The target is a nuclear transport factor 2 family protein from Miniimonas, or possibly one domain of it. The site spans the edge of a β-sheet, a neighbouring helix and a loop near the C-terminus.

Target sequence: MIEPSGTASLHEAESAFQVAFRTGDVVALEEILHPDVRYVGPDGITVDRAADLAARRSGVLVLDEVVELDREVQVFGPVGVSRVLLHLAGSVSGQPIDATLIYTRTWQWVEGRWIVVAAHASLGAVGSQVQAA

The binder is a nanobody, numbered sequentially along its chain, and it starts as: QVQLVESGGGLVQAGGSLRLSCAASESLSSIYKMGWFRQAPGPEREFVATILLEKDRTYYRNSVKGRFTISRDNAKNTVYLQMNNMKPEDTAVYYCAADTGSDKYTAGGYDYWGQGTQVTVSS

Predicted starting complex, target first:
Amino acid sequence: MIEPSGTASLHEAESAFQVAFRTGDVVALEEILHPDVRYVGPDGITVDRAADLAARRSGVLVLDEVVELDREVQVFGPVGVSRVLLHLAGSVSGQPIDATLIYTRTWQWVEGRWIVVAAHASLGAVGSQVQAA
Amino acid sequence: QVQLVESGGGLVQAGGSLRLSCAASESLSSIYKMGWFRQAPGPEREFVATILLEKDRTYYRNSVKGRFTISRDNAKNTVYLQMNNMKPEDTAVYYCAADTGSDKYTAGGYDYWGQGTQVTVSS
């Protein structure tokens, strides 16, 4: 009998999601995101899966850099929560972004895998320092 | 497998300075990023600073910006945290962490951690 879930498997799922997230891998994202997922961005606007995938296919959202600064995961039976502090650089609708955000993702263990059922991003408590060189 | 050894912790008066060192067992060129974290008495470790070693880009917790500087010495395979104008709230065990990364398209946290060094700021 395969053990259904644990913190190690949630860490692996979060890492796989971040690869797809950073590279804009729509096929991988569609497999990891629940069809009814809702993402609330730092501006408070809600985005569904179709809109998120469309933004990536069309190049409306382009990420040049995704740097994970911190991560925490928690598992509550078939429910998982990951919280990651990410620095993002890229563009949204042609407007440059360079921001540090806290992403909270809620996961559900379903049929032997973790899927994302909700996500929220808020402005992080950290930011880039002016570089010495 | 990367081993990380912190040093430089100790007791300092408020307003004082302290420099932490984190020596890595491998060349810094083989490491994607290194960072400093701290844990005060209480439930949560918190992010302090990170350096992306290839790009030499740095990131800081807001409460330490302008007071703390992360830097590196490639010849010594060492990353530093210079802590100036220290406050009692900076008291914590400080941990060095490293992410070796497999390539620039792979996201990840920190895979290797040091044992920690105590920093105490008295007022």

All structures and outcomes here are computed predictions, not measurements. Each step alters the incumbent, the best design so far. Swapped residues always belong to the binder, and the partners they contact belong to the target.

## Step 1: Position 52

Problem: In CDR2, Leu52 rests against target Val67. Rank Leu52Gln against the incumbent: which is predicted to bind more strongly?

Solution: The incumbent, by far. The variant has no reliable pose, so its contacts are unknown. A polar amide is probably a poor cover for the hydrophobic valine.

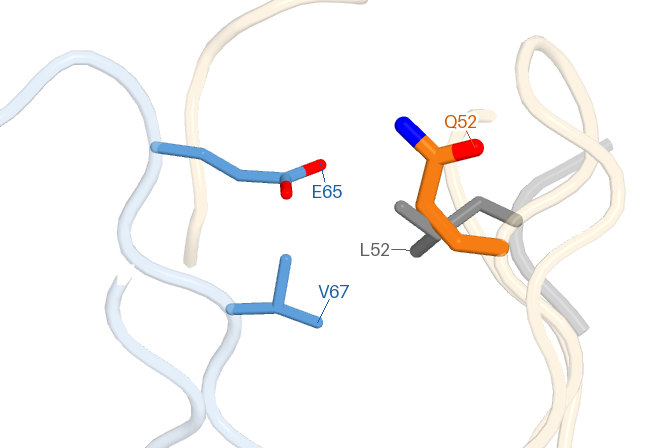
Leu52Gln near target Glu65 and Val67, with the old side chain gray, the new one orange and target residues blue. The close-ups each come from a single predicted structure, whose polar contacts are dashed; the text follows the consensus of the predictions, so the two can differ.

## Step 2: Four aromatic swaps

Problem: Lys33 in CDR1 hydrogen-bonds to the backbone of target Glu68. In CDR2, Lys55 forms a salt bridge with Glu65 and Asp56 grazes Gln131, while Lys104 in CDR3 has no steady partner. Suppose Lys33Tyr + Lys55Tyr + Asp56Tyr + Lys104Trp were introduced. What would happen to binding?

Solution: It is predicted to weaken greatly, and no dependable pose emerges. Trading lysines for bulky rings beside an acidic strand may be costly, but no single swap can be blamed.

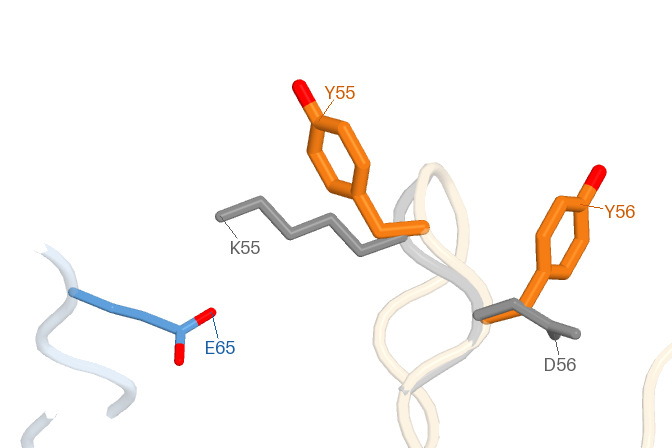
Lys55Tyr and Asp56Tyr near target Glu65, with the designs superposed.

## Step 3: Positions 105 and 107–109

Problem: In CDR3, the backbone of Tyr105 hydrogen-bonds to target Arg22, and that of Gly109 to Glu68. Ala107 leans on Gln18, and Gly108 brushes Gln18, Glu68 and Arg71. Would Tyr105Glu + Ala107Asn + Gly108His + Gly109Pro help or hurt?

Solution: Help, the prediction says, and this becomes the incumbent. The Asn107 backbone bonds to Arg71, Pro109 packs against Glu68 and Arg71, His108 skims Arg71, and Glu105 has no steady partner. Binder Tyr60 loses target Gly127 and Gln129. Replacing two glycines may stiffen the loop usefully, though the credit belongs to the group.

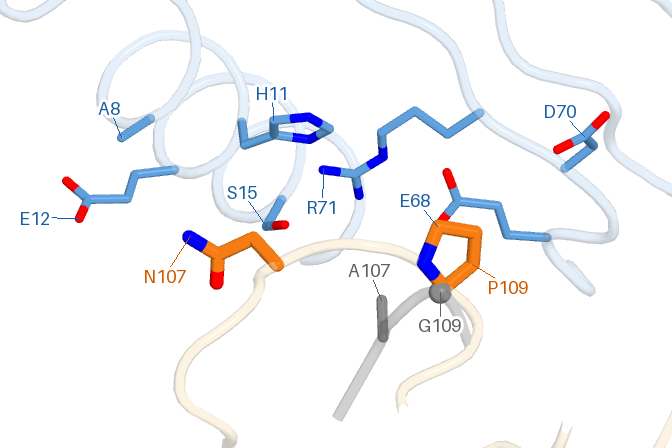
Ala107Asn and Gly109Pro near target His11, Ser15, Glu68 and Arg71, with the designs superposed.

## Step 4: Position 110

Problem: Tyr110 in CDR3 lies against target Leu69 and hydrogen-bonds to its backbone. Is Tyr110Met likely to strengthen binding?

Solution: Yes, it is predicted to, and the swap is kept. Met110 makes no steady contact, but binder Glu105 gains a salt bridge with target Arg22. Removing the ring may let the loop settle better against the helix.

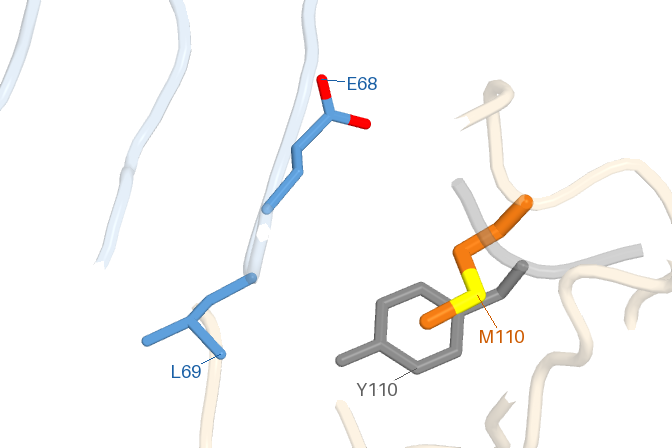
Tyr110Met beside target Glu68 and Leu69.

## Step 5: Position 34

Problem: Met34 in CDR1 has no steady contact with the target. How does Met34Ile affect the thermodynamic favourability of binding?

Solution: The computed favourability goes up, so Ile34 is carried forward. It has no steady partner either, and the contacts do not explain the gain. This position usually faces the nanobody's core, so the effect may be internal.

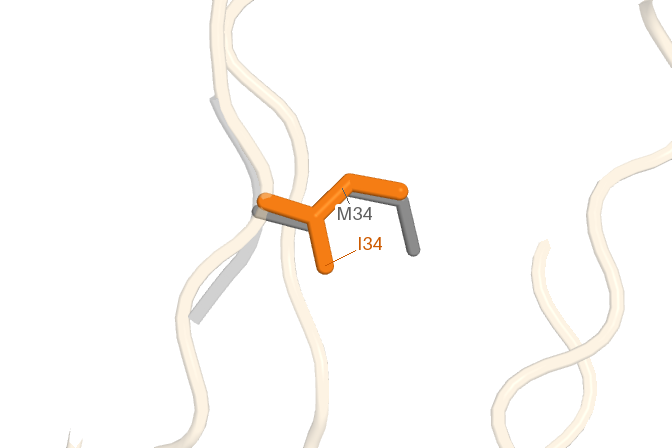
Met34Ile, with no target residue close enough to draw.

## Step 6: Position 107

Problem: Asn107 now hydrogen-bonds to target Gln18 and to the backbones of Val66 and Glu68. Its own backbone bonds to Ser15 and Arg71, and it packs against Val67 and Glu68. Which should bind more strongly, Asn107Asp or the incumbent?

Solution: The incumbent is predicted to. Asp107 retains only the Ser15 bond and the Glu68 packing, and binder Glu105 exchanges its Arg22 salt bridge for a backbone hydrogen bond. Aspartate has the right shape, but it lacks the amide's hydrogen-bond donor and brings negative charge near Glu68, which likely explains the loss.

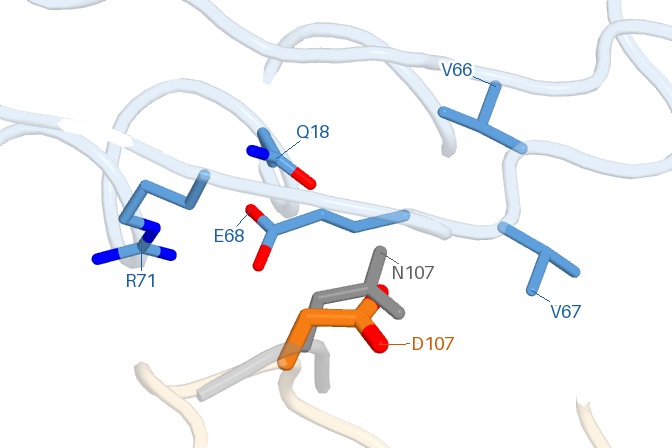
Asn107Asp among target Gln18, Val66, Val67, Glu68 and Arg71.

## Step 7: Positions 57, 59, 107 and 109

Problem: In CDR2, Arg57 forms a salt bridge with target Glu65, while Tyr59 hydrogen-bonds to it and covers Val67, Leu69 and His87. Asn107 links helix and strand, and Pro109 sits against His11 and Arg71. What would Arg57Asn + Tyr59Glu + Asn107Leu + Pro109Asn do to binding?

Solution: Predicted binding falls sharply, leaving no trustworthy pose. Several anchors change together, so their shares are unknown, though removing a positive charge and adding a negative one near Glu65 is plausibly part of the cost.

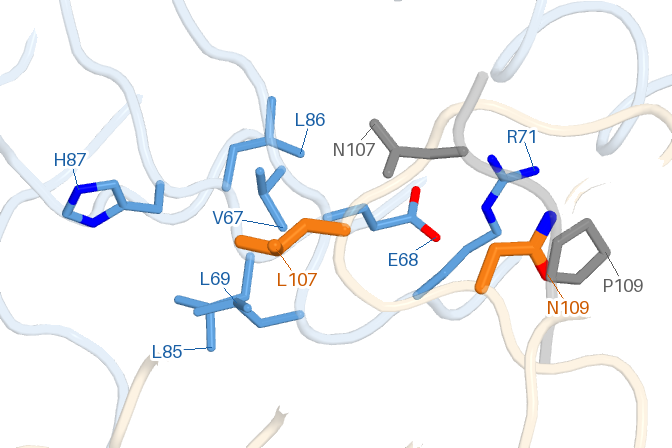
Asn107Leu and Pro109Asn with target Val67, Glu68, Leu69 and Arg71, the designs superposed.

## Step 8: Position 107

Problem: Asn107 bonds to both the target's helix and its strand backbone. Would Asn107Ser help or hurt?

Solution: It is expected to hurt. Ser107 keeps the backbone bond to Ser15 and packs against Gln18, but the strand contacts disappear. Serine is polar, yet probably too short to bridge the gap.

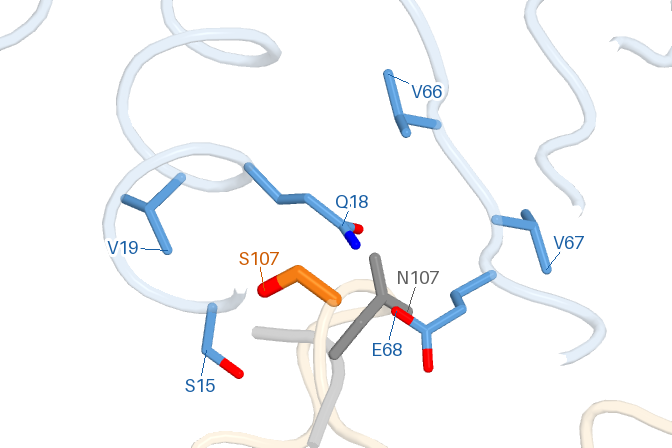
Asn107Ser among target Ser15, Gln18, Val66 and Glu68.

## Step 9: Position 50

Problem: Thr50 in CDR2 nestles against target Leu69. Is Thr50Trp likely to strengthen binding?

Solution: No, it is predicted to weaken it greatly, and the model cannot place the variant with confidence. An indole ring probably does not fit the space that threonine fills.

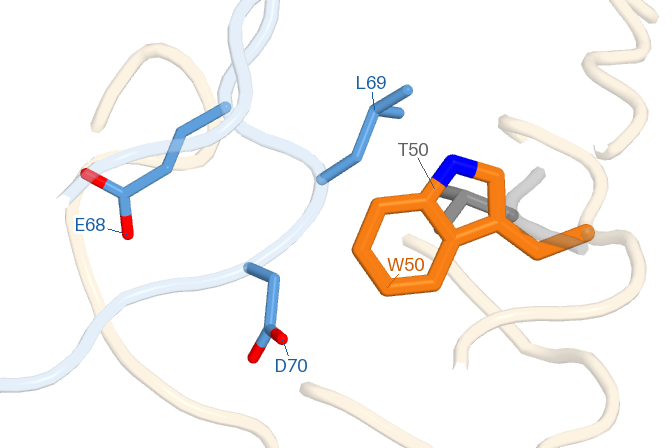
Thr50Trp facing target Glu68, Leu69 and Asp70.

## Step 10: Position 108

Problem: His108 only brushes target Ser15, Glu68 and Arg71. How does His108Gly affect the favourability of binding?

Solution: It is essentially unaffected in the prediction, and the incumbent stays. Gly108 brushes the same residues, suggesting that the imidazole adds little directly in this design.

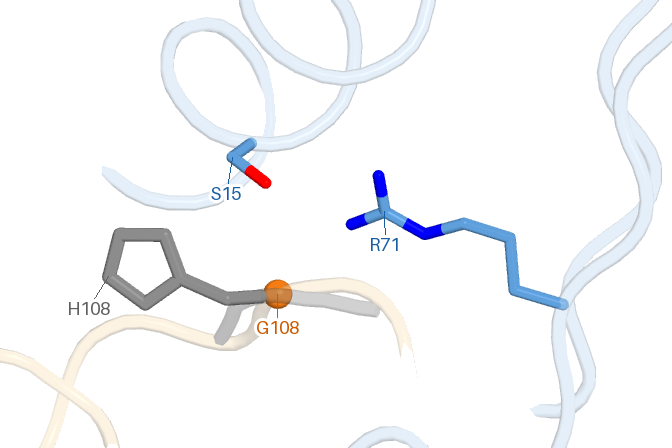
His108Gly near target Ser15 and Arg71.

## Step 11: Position 59

Problem: Tyr59 hydrogen-bonds to target Glu65 and packs against it, Val67, Leu69 and His87. Rank Tyr59Leu against the incumbent.

Solution: The incumbent is modelled as the stronger binder. Leu59 still meets Val67, Leu69 and His87 but loses Glu65. Tyrosine's broader ring and polar tip probably suit this mixed surface better.

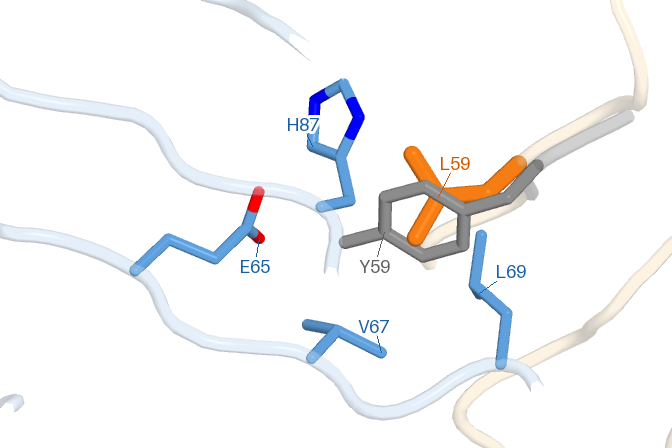
Tyr59Leu against target Glu65, Val67, Leu69 and His87.

## Step 12: Position 106

Problem: Thr106 in CDR3 rests on target Val19. Suppose Thr106Ser were introduced. What would happen to binding?

Solution: Little change is predicted, so threonine remains. Ser106 only grazes Val19, and binder Asn107 loses its backbone bond to Arg71. Neither contact seems decisive here.

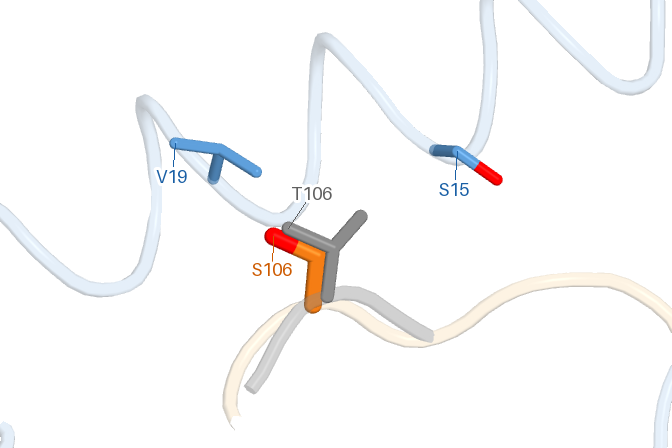
Thr106Ser beside target Ser15 and Val19.

## Step 13: Position 109

Problem: Pro109 packs against target His11 and Arg71. Would Pro109Gly help or hurt?

Solution: It is predicted to hurt badly. Gly109 merely skims Glu68 and Arg71, and the pose shifts. Binder Glu105 and Thr106 leave Arg22 and Val19 for Thr7, Ala8 and His11, and binder Arg45 loses its salt bridge with Asp70. Proline probably supplies both a packing surface and the rigidity that positions the loop.

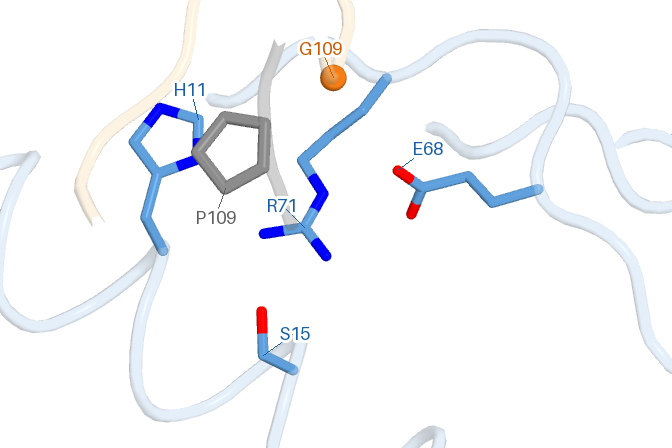
Pro109Gly near target His11, Ser15, Glu68 and Arg71.

## Step 14: Positions 106–109

Problem: Thr106 touches target Val19, Asn107 bridges helix and strand, His108 makes glancing contacts, and Pro109 meets His11 and Arg71. Is Thr106Tyr + Asn107His + His108Tyr + Pro109Glu likely to strengthen binding?

Solution: No, the computed binding is far weaker. In a shifted pose, Tyr106 lies on Ser15 and Ala16, Tyr108 contacts Gln18, Val19 and Arg22, and Glu109 pairs with Arg71. His107 has no steady partner, however, and the salt bridge from binder Glu105 to Arg22 breaks. The new contacts, including salt bridges from CDR2, apparently cannot replace the original fit.

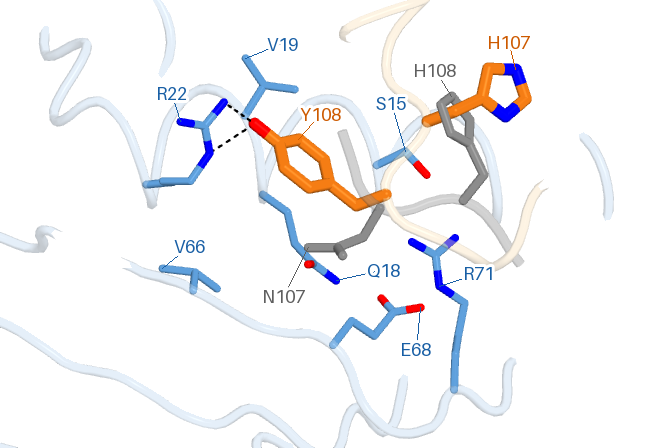
His108Tyr and Asn107His near target Gln18, Val19, Arg22 and Glu68.

## Step 15: Position 101

Problem: Gly101 in CDR3 has no steady target contact. How does Gly101Arg affect the favourability of binding?

Solution: Predicted favourability rises, and the variant becomes the incumbent. Arg101 has no steady partner either. Binder Glu105 adds a backbone bond to Arg22, while Asn107 loses its Val67 packing and its bond to the Glu68 backbone. These changes do not clearly explain the gain, which may reflect loop shape or overall charge.

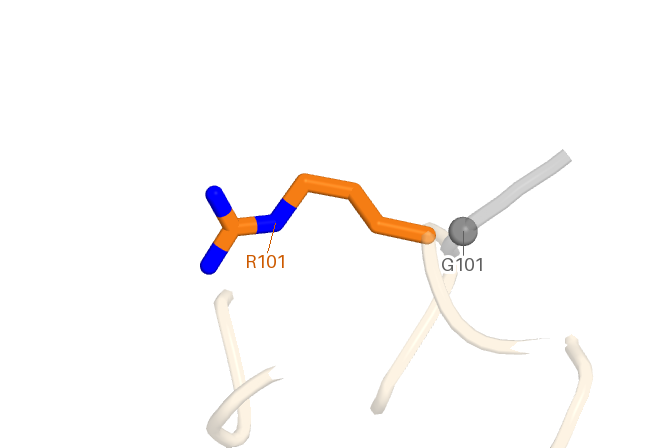
Gly101Arg, with no target residue close enough to draw.

## Step 16: Position 108

Problem: With Arg101 in place, His108 still only brushes target Ser15, Glu68 and Arg71. Which should bind more strongly now, His108Gly or the incumbent?

Solution: The incumbent, by prediction. Gly108 makes the same light contacts, but binder Asn107 loses its backbone bond to Arg71. Since this swap was neutral in step 10, any support histidine gives the loop seems to depend on the surrounding sequence.

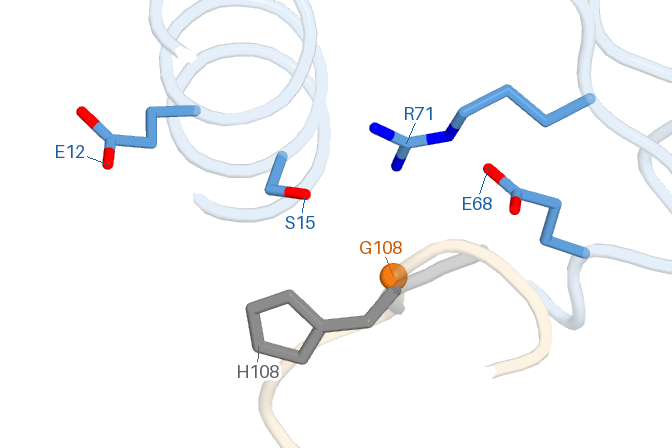
His108Gly near target Glu12, Ser15, Glu68 and Arg71.

## Step 17: Position 107

Problem: Asn107 bonds to target Ser15, Gln18, Arg71 and the Val66 backbone, and packs against Glu68. What would Asn107Val do to binding?

Solution: It is expected to weaken. Val107 has only the backbone bond to Ser15 and packing against Gln18. Binder Lys104 gains a backbone bond to Arg22, but Glu105 loses its salt bridge and Thr106 leaves Val19. Like aspartate and serine, valine probably cannot reproduce the amide's bridging bonds.

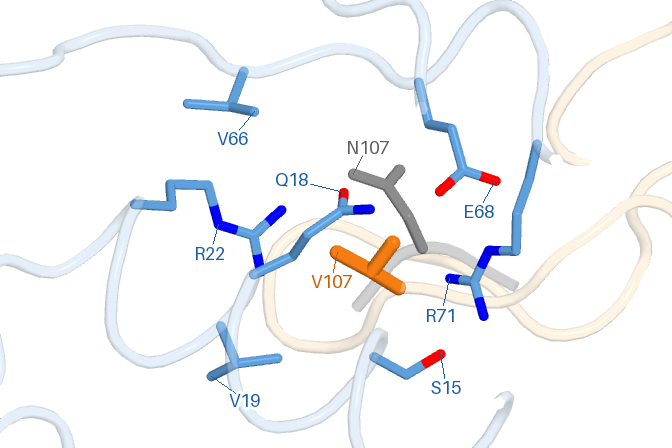
Asn107Val among target Ser15, Gln18, Val66, Glu68 and Arg71.

## Step 18: Positions 50, 52, 59 and 107

Problem: Thr50 meets target Leu69, Leu52 meets Val67, Tyr59 covers both along with His87, and Asn107 ties helix to strand. Would Thr50Pro + Leu52Val + Tyr59Trp + Asn107Asp help or hurt?

Solution: The prediction is that it hurts greatly, with no credible pose. Asn107Asp was already unfavourable alone, and proline may distort the binder's strand, but the contributions cannot be separated.

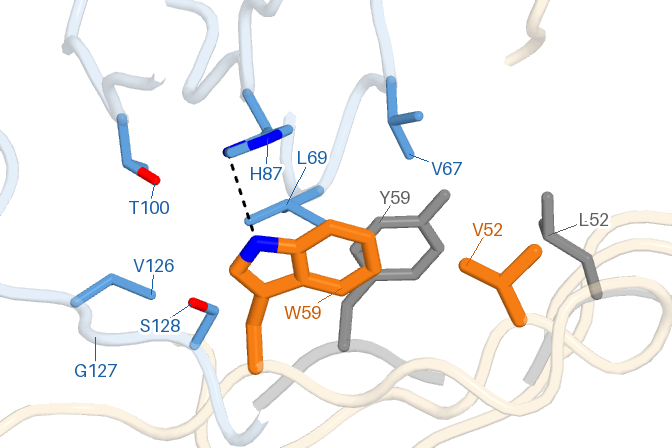
Tyr59Trp and Leu52Val near target Val67, Leu69 and His87.

## What the target wants

The best design is the step 15 incumbent, which carries Met34Ile + Gly101Arg + Tyr105Glu + Ala107Asn + Gly108His + Gly109Pro + Tyr110Met. It is predicted to bind far better than the starting design, with a confidently modelled interface.

Final sequence: QVQLVESGGGLVQAGGSLRLSCAASESLSSIYKIGWFRQAPGPEREFVATILLEKDRTYYRNSVKGRFTISRDNAKNTVYLQMNNMKPEDTAVYYCAADTRSDKETNHPMDYWGQGTQVTVSS

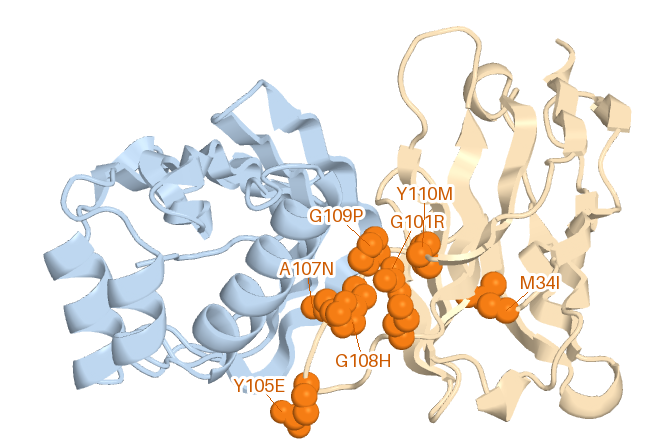
The final complex, with the target pale blue, the binder pale orange and side chains that differ from the start as orange spheres.

The predictions favour a close-fitting cover over target Val67, Leu69, Leu85 and His87, supplied by binder Phe47, a small Thr50, a hydrophobic Leu52 and an aromatic Tyr59. Positive side chains line the acidic strand, with binder Arg57 at Glu65, Arg45 at Asp70 and Lys33 at the Glu68 backbone, although none is tested alone. Binder Glu44 sits near the like-charged target Glu72, an untested possible weakness.

In CDR3, the predictions favour a neutral amide at 107 to bridge helix and strand, and proline at 109 against target His11 and Arg71. Binder Glu105 pairs with target Arg22, position 106 accepts threonine or serine, and histidine is the safer choice at 108. Ile34, Arg101 and Met110 improve predicted binding without steady contacts of their own.

The choices predicted to cost binding are tryptophan at 50, glutamine at 52, leucine at 59, glycine at 109, and aspartate, serine or valine at 107, along with sweeping changes that remove several anchors at once.